# Minibinder substitutions against a Nudix hydrolase domain-containing protein

The target is a Nudix hydrolase domain-containing protein.

Target sequence: MDYISYIRSKVGHDKVILTFAGGILADKDGRVLLQLRGDKKTWAIPGGAMELGESTLDTAKREFFEETGIKVEAVCFLNVYSHFEEVYPNGDEVQTIVMIYEFKALNDFDISDFHNEETLRLRFFSEEEIAKLESVSDKHRLMLAEYFDDSFALGH

Starting binder sequence: REELDRLLAESPDAREVFEEYLAALADNEDNSDTEAMFEEFFGARGVSDDDKQIFRDYFDDLSARKL

Co-folded model of the target and the binder:
């Protein structure tokens, strides 16, 4: 049973605080890797929910590998975004704390054919290409904008 | 997810339809109306309401667990 299933078995739909982590991998041209999500058909920074016993870096690396097939190591911590709130279609309420790392790949990789139930497609995008995408959420746009601007606000 | 895994293991036809749906989503990057795509795709293939609910539950769980 994953942690979200466990805590929901105890509190139902009541609002809880959950921690998520993900990371940004850039290629040599400064383009960043995004996934096309199977659930929402949005382009997103790879990442997911923290499990018991993990650090946030453990979470980010595990989710990144699951969603992209790429093994990474952290270059640095980028920022924390701690006051996003959501109500999911099933009625679950959450406040999320999101940790974002900058990654580098540990070895060569080929993303051209990668897909699974969670990731429909992987692609590297420039900042300009991201601005043209219609389906990127506001929270992912905020995190990407701080990365490309190399300017990280406190107090998110 | 356990119900999805069981369904796909027990029914090769269900696995084929689910995989075809994922491919259709990928091929239509510009179409953001996923509910309309879901209903049209599975309705046209006569998928039971119970199986459709298993697929919906999977996507809802994914939304709750991914960044």
């Amino acid at each position: 049973m994953d942690y979200i299933s466990y805590i929901r078995s105890k509190v139902g739909h009541d609002k809880v605080i959950l921690t998520f982590a993900g990371g940004i991998l850039a290629d040599k041209d400064g383009r960043v890797l995004l996934q096309l999500r199977g659930d929402k058909k949005t382009w997103a920074i790879p990442g997911g929910a923290m499990e018991l016993g993990e650090s946030t870096l453990d979470t980010a690396k595990r989710e990144f590998f699951e969603e992209t097939g790429i093994k990474v190591e952290a270059v640095c911590f980028l920022n924390v975004y701690s006051h996003f709130e959501e109500v999911y279609p099933n009625g679950d309420e959450v406040q999320t704390i999101v940790m974002i790392y900058e990654f580098k790949a540990l070895n060569d990789f080929d993303i051209s054919d990668f897909h699974n139930e969670e990731t429909l497609r992987l692609r590297f995008f420039s900042e300009e290409e991201i601005a043209k995408l219609e389906s990127v959420s506001d929270k992912h746009r905020l995190m990407l904008a701080e990365y490309f601007d190399d300017s990280f606000a406190l107090g998110h | 997810r356990e119900e999805l895994d069981r369904l796909l293991a027990e029914s090769p036809d269900a696995r084929e339809v689910f995989e075809e749906y994922l491919a259709a989503l990928a091929d239509n990057e510009d179409n953001s109306d996923t509910e309309a795509m879901f209903e049209e795709f599975f309705g046209a293939r006569g998928v039971s309401d119970d199986d459709k609910q298993i697929f919906r539950d999977y996507f809802d769980d994914l939304s709750a667990r991914k960044l």

All structures and effects described here are computed predictions that no experiment has verified.

## Glu29Asp and Phe59Val

The starting binder is the initial template, the best design so far on which each mutant is built. Its loop residue Glu29 lies against target Leu36 and forms salt bridges with Arg121 and Arg123, while its Phe59, in helix 4, rests on target Gly38 and Asp39. For this binder, Glu29Asp with Phe59Val is predicted to hinder binding severely.

Asp29 loses the salt bridges and only grazes target Lys41, and Val59 keeps Asp39 but not Gly38. Binder Leu25 and Asn31 also lose their backbone hydrogen bonds to Lys41. Aspartate may be too short to reach the arginines, though either substitution could be responsible. Neither is kept.

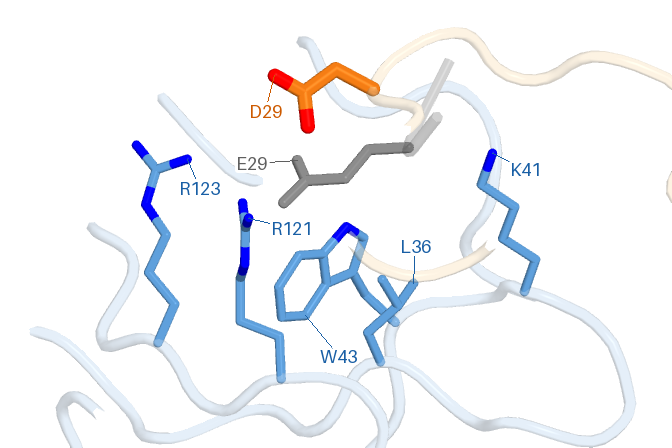
Glu29Asp near target Leu36, Lys41, Arg121 and Arg123, with the old side chain gray, the new one orange and target residues blue. Dashes in these pictures mark polar contacts in a single prediction; only those that persist from model to model count as bonds in the text.

## Arg65Trp

Binder Arg65, in helix 4, forms a salt bridge with target Asp2, touches Ile4, hydrogen-bonds to Ser5 and pairs its backbone with that of Ala49. With Arg65Trp, the predicted affinity of the binder for the target falls sharply.

The mutant cannot be placed reliably on the target, so its contacts are unknown. Losing the charged, flexible side chain that suits Asp2 and Ser5 is a plausible cause. The template keeps Arg65.

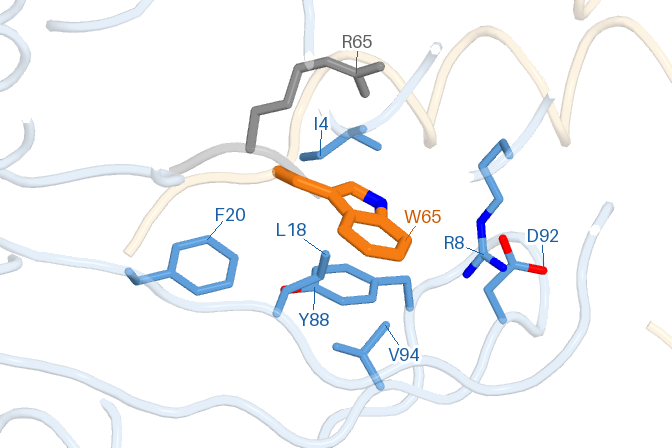
Arg65Trp with target Ile4, Arg8, Phe20 and Tyr88.

## Thr34Ala and Leu62Val

Binder Thr34, in helix 3, touches target Lys41, and binder Leu62, in helix 4, sits against target Asp39 and Glu118. As long as Thr34Ala and Leu62Val are included together, the binder is expected to track the template closely.

Both smaller residues keep the same partners, which suggests that neither the threonine hydroxyl nor the full length of leucine is needed. The template is unchanged.

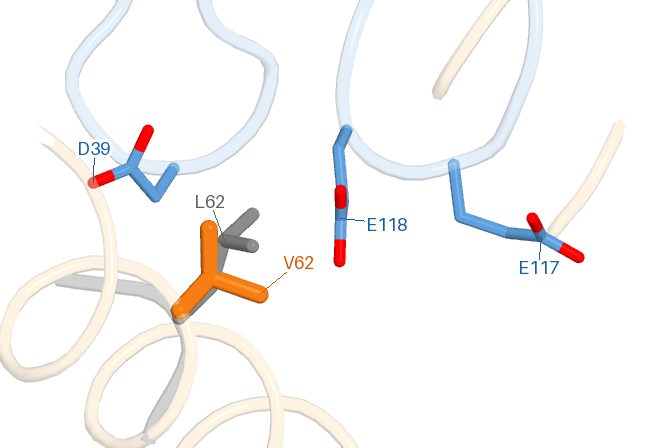
Leu62Val beside target Asp39, Glu117 and Glu118.

## Leu22Tyr and Glu29Tyr

Binder Leu22, in helix 2, lies against target Glu117 and Leu120, while binder Glu29 pairs with target Arg121 and Arg123. As a result of Leu22Tyr and Glu29Tyr, much of the computed affinity toward the target is lost.

Tyr22 keeps the old partners, adds target Asn116 and hydrogen-bonds to the backbone of Asn116, Glu117 and Glu118. Tyr29 leans on target Leu36, Trp43 and Arg121 without salt bridges, and binder Leu25 loses its backbone hydrogen bond to Lys41. The lost charge pairing may outweigh the new contacts, but the two substitutions are not separated. Both are dropped.

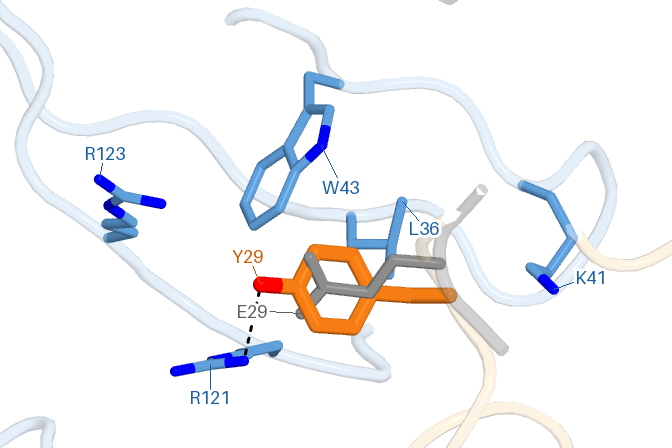
Glu29Tyr among target Leu36, Trp43, Arg121 and Arg123.

## Arg65Tyr and Leu67Val

Consider Arg65Tyr with Leu67Val. Binder Arg65 engages target Asp2, Ile4, Ser5 and Ala49. The binder's C-terminal Leu67 nestles among target Ile45, Gly47, Val98 and His140, with backbone hydrogen bonds to Gly47, Lys139 and His140. Relative to the template, the modelled affinity of this binder is greatly lowered.

No trustworthy bound arrangement emerges, so contacts cannot show how the damage divides between the substitutions. Neither is carried forward.

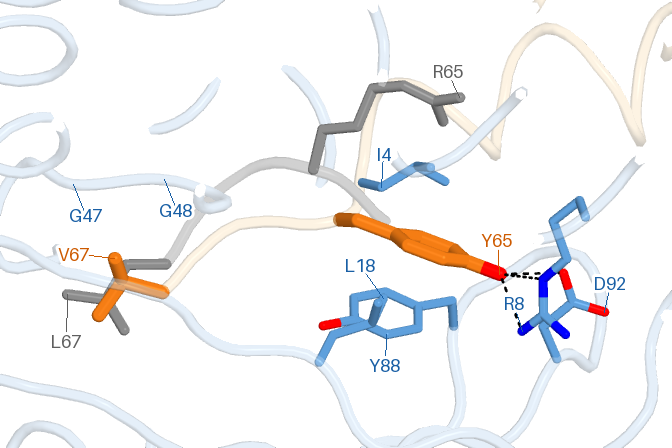
Leu67Val and Arg65Tyr with target Ile4, Gly47, Gly48 and Tyr88.

## Leu22Lys

Binder Leu22 offers a nonpolar surface to target Glu117 and Leu120. If the binder takes on Leu22Lys, its engagement with the target is predicted to be impaired.

Lys22 only brushes those residues and forms no salt bridge with Glu117. Binder Ser63 gains packing against target Asp39, but binder Tyr58 loses its packing against Glu117, and binder Lys66 its salt bridge with target Glu66. Nonpolar contact seems to matter more here than a complementary charge, and Leu22 stays.

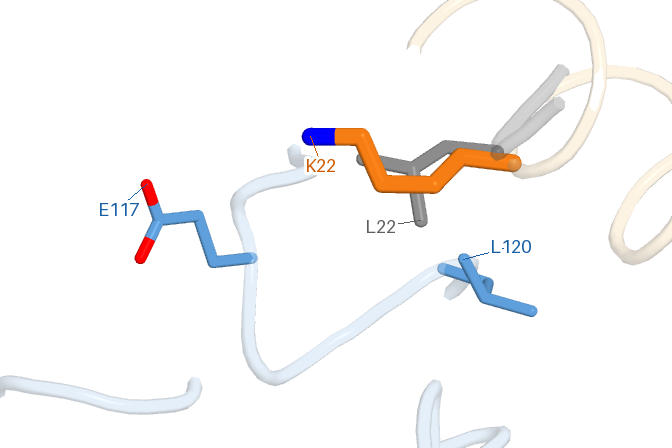
Leu22Lys next to target Glu117 and Leu120.

## Asn31Asp and Met37Gln

The binder's loop residue Asn31 makes a backbone hydrogen bond to target Lys41, which binder Met37, in helix 3, scarcely reaches. For this binder, Asn31Asp with Met37Gln is predicted to be binding-neutral.

Asp31 keeps the backbone bond, Gln37 adds a hydrogen bond to Lys41, and binder Thr34 picks up target Lys40. A new polar contact may do little more than replace bonds to water. The template stands.

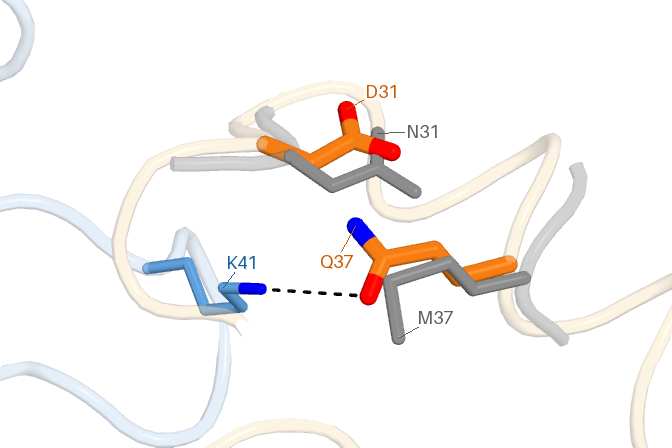
Asn31Asp and Met37Gln around target Lys41.

## Asp5Asn

Binder Asp5, in helix 1, has no lasting contact with the target. With Asp5Asn, the computed affinity stays about where it was.

Asn5 is equally uninvolved, which probably explains why removing the charge matters so little. The substitution is not adopted.

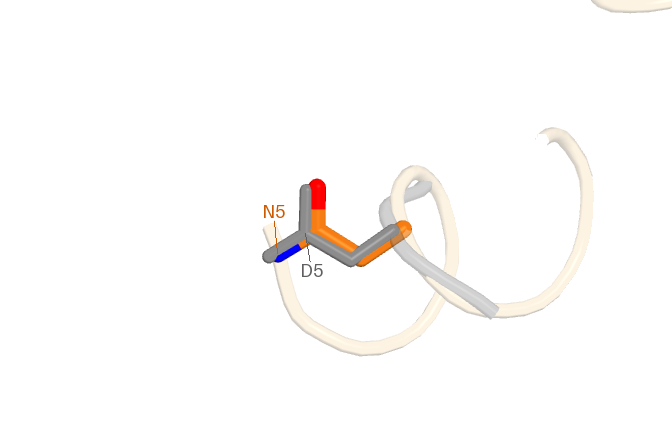
Asp5Asn, with no target residue close enough to be drawn.

## Arg65Tyr

Tyrosine now replaces binder Arg65 alone, removing the side chain that meets target Asp2, Ile4 and Ser5. As long as Arg65Tyr is included, the binder is expected to underperform the template by a wide margin.

Again the binder has no dependable placement. This substitution could therefore account for the earlier loss alongside Leu67Val, whose own effect remains unknown. Arg65 is retained.

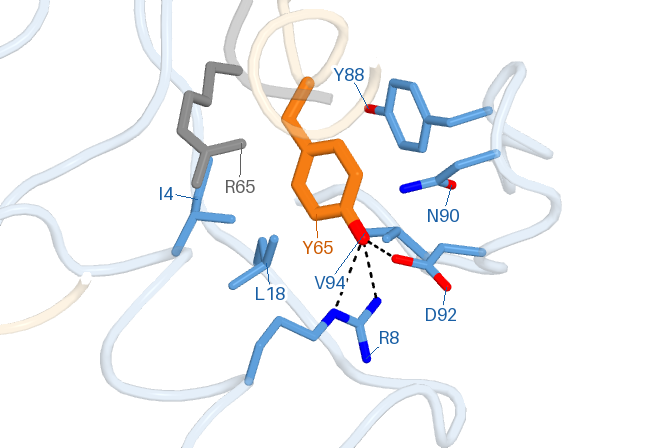
Arg65Tyr with target Ile4, Arg8, Tyr88 and Asp92.

## Arg1Ser

Arg1, at the binder's N-terminus, forms a salt bridge with target Glu117. As a result of Arg1Ser, predicted affinity toward the target is gained.

Ser1 makes no persistent contact, but binder Phe18 now meets Glu117 and binder Thr34 meets target Lys40. A salt bridge from a mobile chain end may be worth little, and removing it may let helix 2 settle against Glu117, although the contacts do not fully explain the gain. This mutant becomes the template.

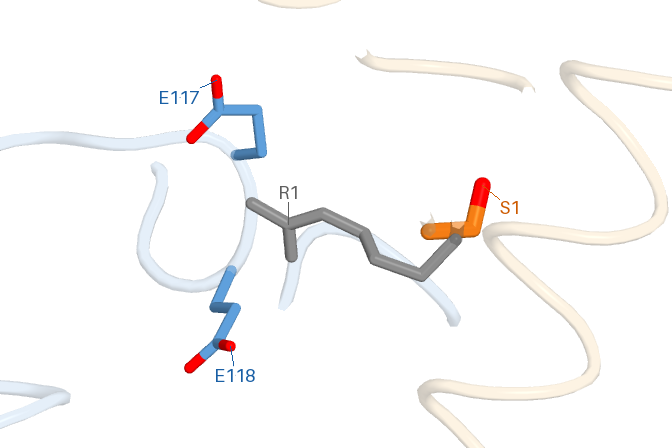
Arg1Ser near target Glu117 and Glu118.

## Leu22Phe and Ala64Lys

In the template, Leu22 touches target Glu117 and Leu120, and Ala64, in helix 4, touches target Tyr88. Consider Leu22Phe with Ala64Lys. Relative to the template, the modelled affinity of this binder is lowered.

Both keep their partners. Phe22 adds target Gly38 and Asn116, while Lys64 hydrogen-bonds to target Asn90 and forms a salt bridge with Asp92. However, binder Ser63 loses its hydrogen bond to target Asp39, and binder Thr34 leaves Lys40. The larger side chains may shift the binder unfavorably, though neither can be blamed individually. Both are discarded.

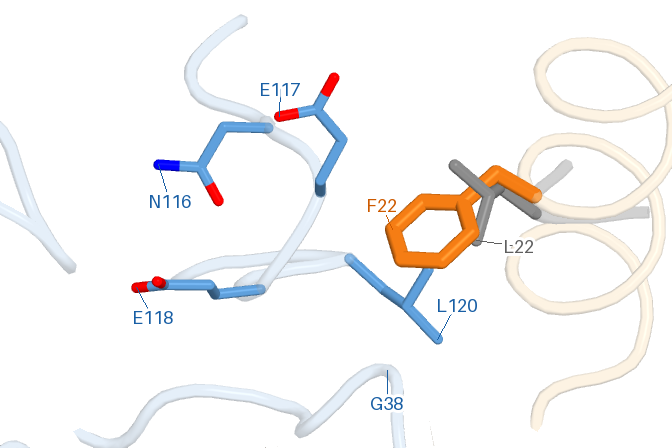
Leu22Phe among target Gly38, Asn116, Glu117 and Leu120.

## Phe59Met and Ser63Gln

On the binder's helix 4, Phe59 covers target Gly38 and Asp39, and Ser63 hydrogen-bonds to that same aspartate. If the binder takes on Phe59Met and Ser63Gln, its modelled engagement with the target will likely be impaired.

Met59 retains only Gly38, and Gln63 trades the hydrogen bond for packing against target Asp39, Lys40 and Pro89. Binder Asp61 and the Leu67 backbone gain hydrogen bonds to target Asn90 and Arg37, respectively, while binder Thr34 and Lys66 lose their links to target Lys40 and Glu66. This target loop may prefer a flat ring and a short hydroxyl to flexible chains. The template keeps both original residues.

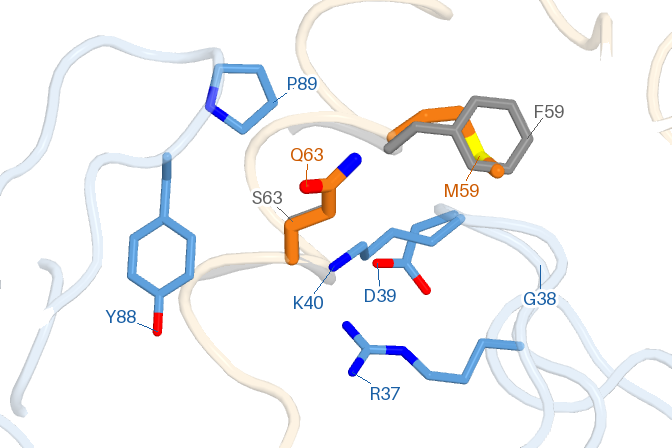
Ser63Gln and Phe59Met beside target Gly38, Asp39, Lys40 and Pro89.

## Arg65Phe

Phenylalanine puts a nonpolar ring where binder Arg65 makes polar bonds to target Asp2 and Ser5. For this binder, Arg65Phe is predicted to hinder binding greatly.

Phe65 touches Asp2 and Ile4 and preserves the backbone pairing with target Ala49, but the salt bridge and the bond to Ser5 disappear. Binder Leu25 also loses its hydrogen bond to target Lys41, and binder Thr34 its contact with Lys40. Filling the site is apparently insufficient without arginine's polar end. The mutant is set aside.

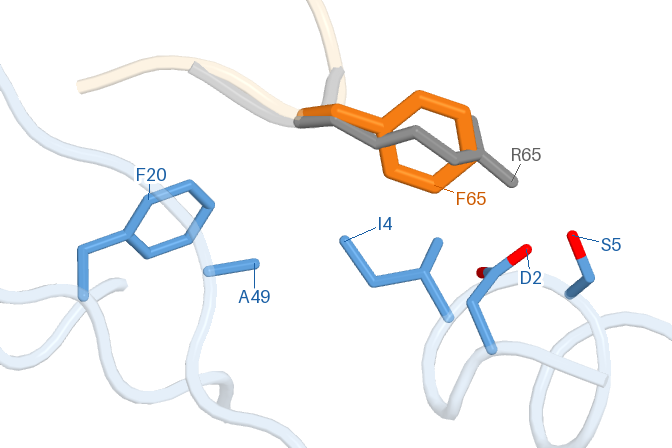
Arg65Phe with target Asp2, Ile4, Ser5 and Ala49.

## Arg65Leu

Leucine is a smaller, aliphatic replacement for binder Arg65, the partner of target Asp2, Ile4 and Ser5. With Arg65Leu, the predicted affinity falls steeply.

The bound position is too uncertain to read contacts from. Because leucine fails as the aromatics do, lost charge and hydrogen bonding are a likelier common cause than ring bulk. The template is unchanged.

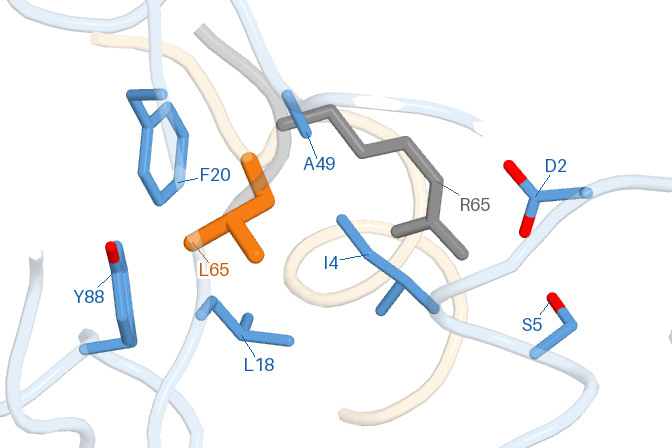
Arg65Leu with target Asp2, Ile4, Ser5 and Phe20.

## Phe59Tyr and Arg65Tyr

Binder Phe59 rests on target Gly38 and Asp39, and binder Arg65 reaches the target's N-terminal residues. As long as Phe59Tyr and Arg65Tyr are included, the binder is expected to fall far short of the template.

Neither tyrosine can be located with confidence. Arg65Tyr is damaging by itself and probably dominates, so little can be concluded about Phe59Tyr. Neither is kept.

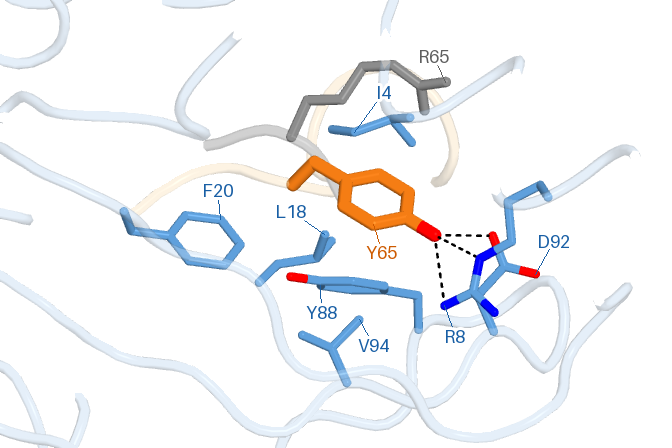
Arg65Tyr with target Ile4, Leu18, Phe20 and Tyr88.

## Leu4Lys and Leu62Val

Binder Leu4, in helix 1, makes no stable target contact, while binder Leu62 sits against target Asp39 and Glu118. As a result of Leu4Lys and Leu62Val, computed affinity toward the target is gained.

Lys4 forms a salt bridge with target Glu117, and Val62 keeps leucine's partners. Binder Thr34 leaves target Lys40, and binder Tyr58 exchanges packing against Glu117 for a hydrogen bond. The new salt bridge is a plausible explanation, since Leu62Val is neutral alongside Thr34Ala, but neither substitution is tested alone. Both enter the template.

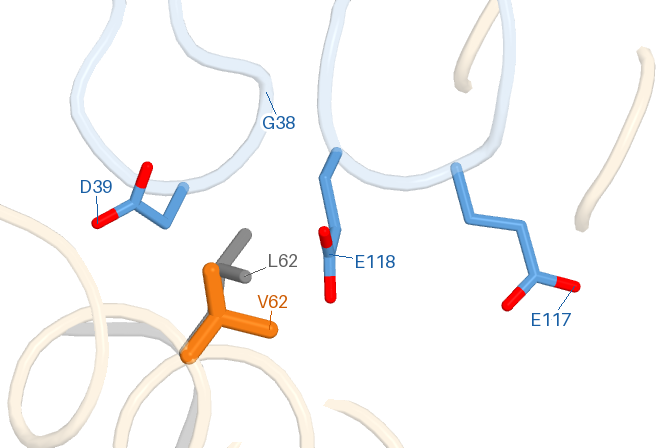
Leu62Val with target Gly38, Asp39, Glu117 and Glu118.

## Arg1Ser, Leu4Lys and Leu62Val together

The best design overall carries Arg1Ser, Leu4Lys and Leu62Val. It is predicted to bind far better than the starting binder, and its interface is modelled with confidence.

Final binder sequence: SEEKDRLLAESPDAREVFEEYLAALADNEDNSDTEAMFEEFFGARGVSDDDKQIFRDYFDDVSARKL

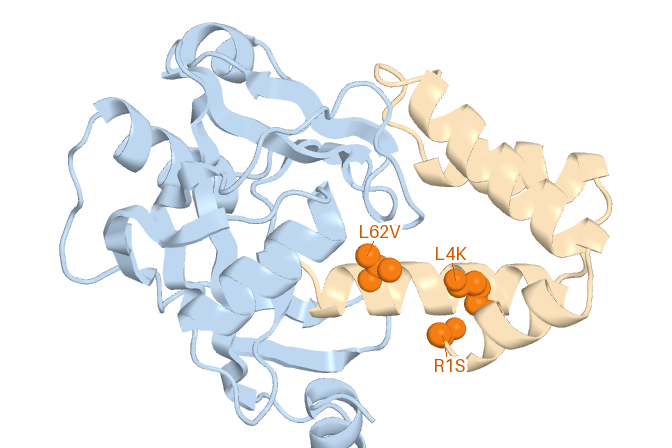
The whole final complex, with the target pale blue, the binder pale orange and the Arg1Ser, Leu4Lys and Leu62Val side chains as orange spheres.

The predictions most clearly favor arginine at binder position 65, facing target Asp2 and Ser5. Tryptophan, tyrosine, phenylalanine and leucine all bring large predicted losses there. Beside it, binder Lys66 pairs with target Glu63, Glu66, Glu67 and Glu118, and binder Leu67 combines nonpolar packing with backbone hydrogen bonds. Their value is inferred from contacts, since neither is changed alone.

Elsewhere on the binder, the predictions favor leucine at 22 against target Leu120, glutamate at 29 for target Arg121 and Arg123, and phenylalanine at 59 with serine at 63 along target Gly38 and Asp39. They disfavor lysine at 22 and, on the weaker evidence of paired substitutions, aromatics at 22, a shorter or uncharged residue at 29, valine or methionine at 59, glutamine at 63 and lysine at 64.

Binder Leu25, Asn28 and Asn31 hold target Lys41 through backbone hydrogen bonds, and positions 5, 31, 34, 37 and 62 tolerate the modest substitutions tried. Near target Glu117, the favored binder has serine at position 1 and supplies its positive charge from a lysine within helix 1. Throughout, the predictions favor preserving the salt bridges of Glu29 and Arg65 over exchanging them for more nonpolar contact.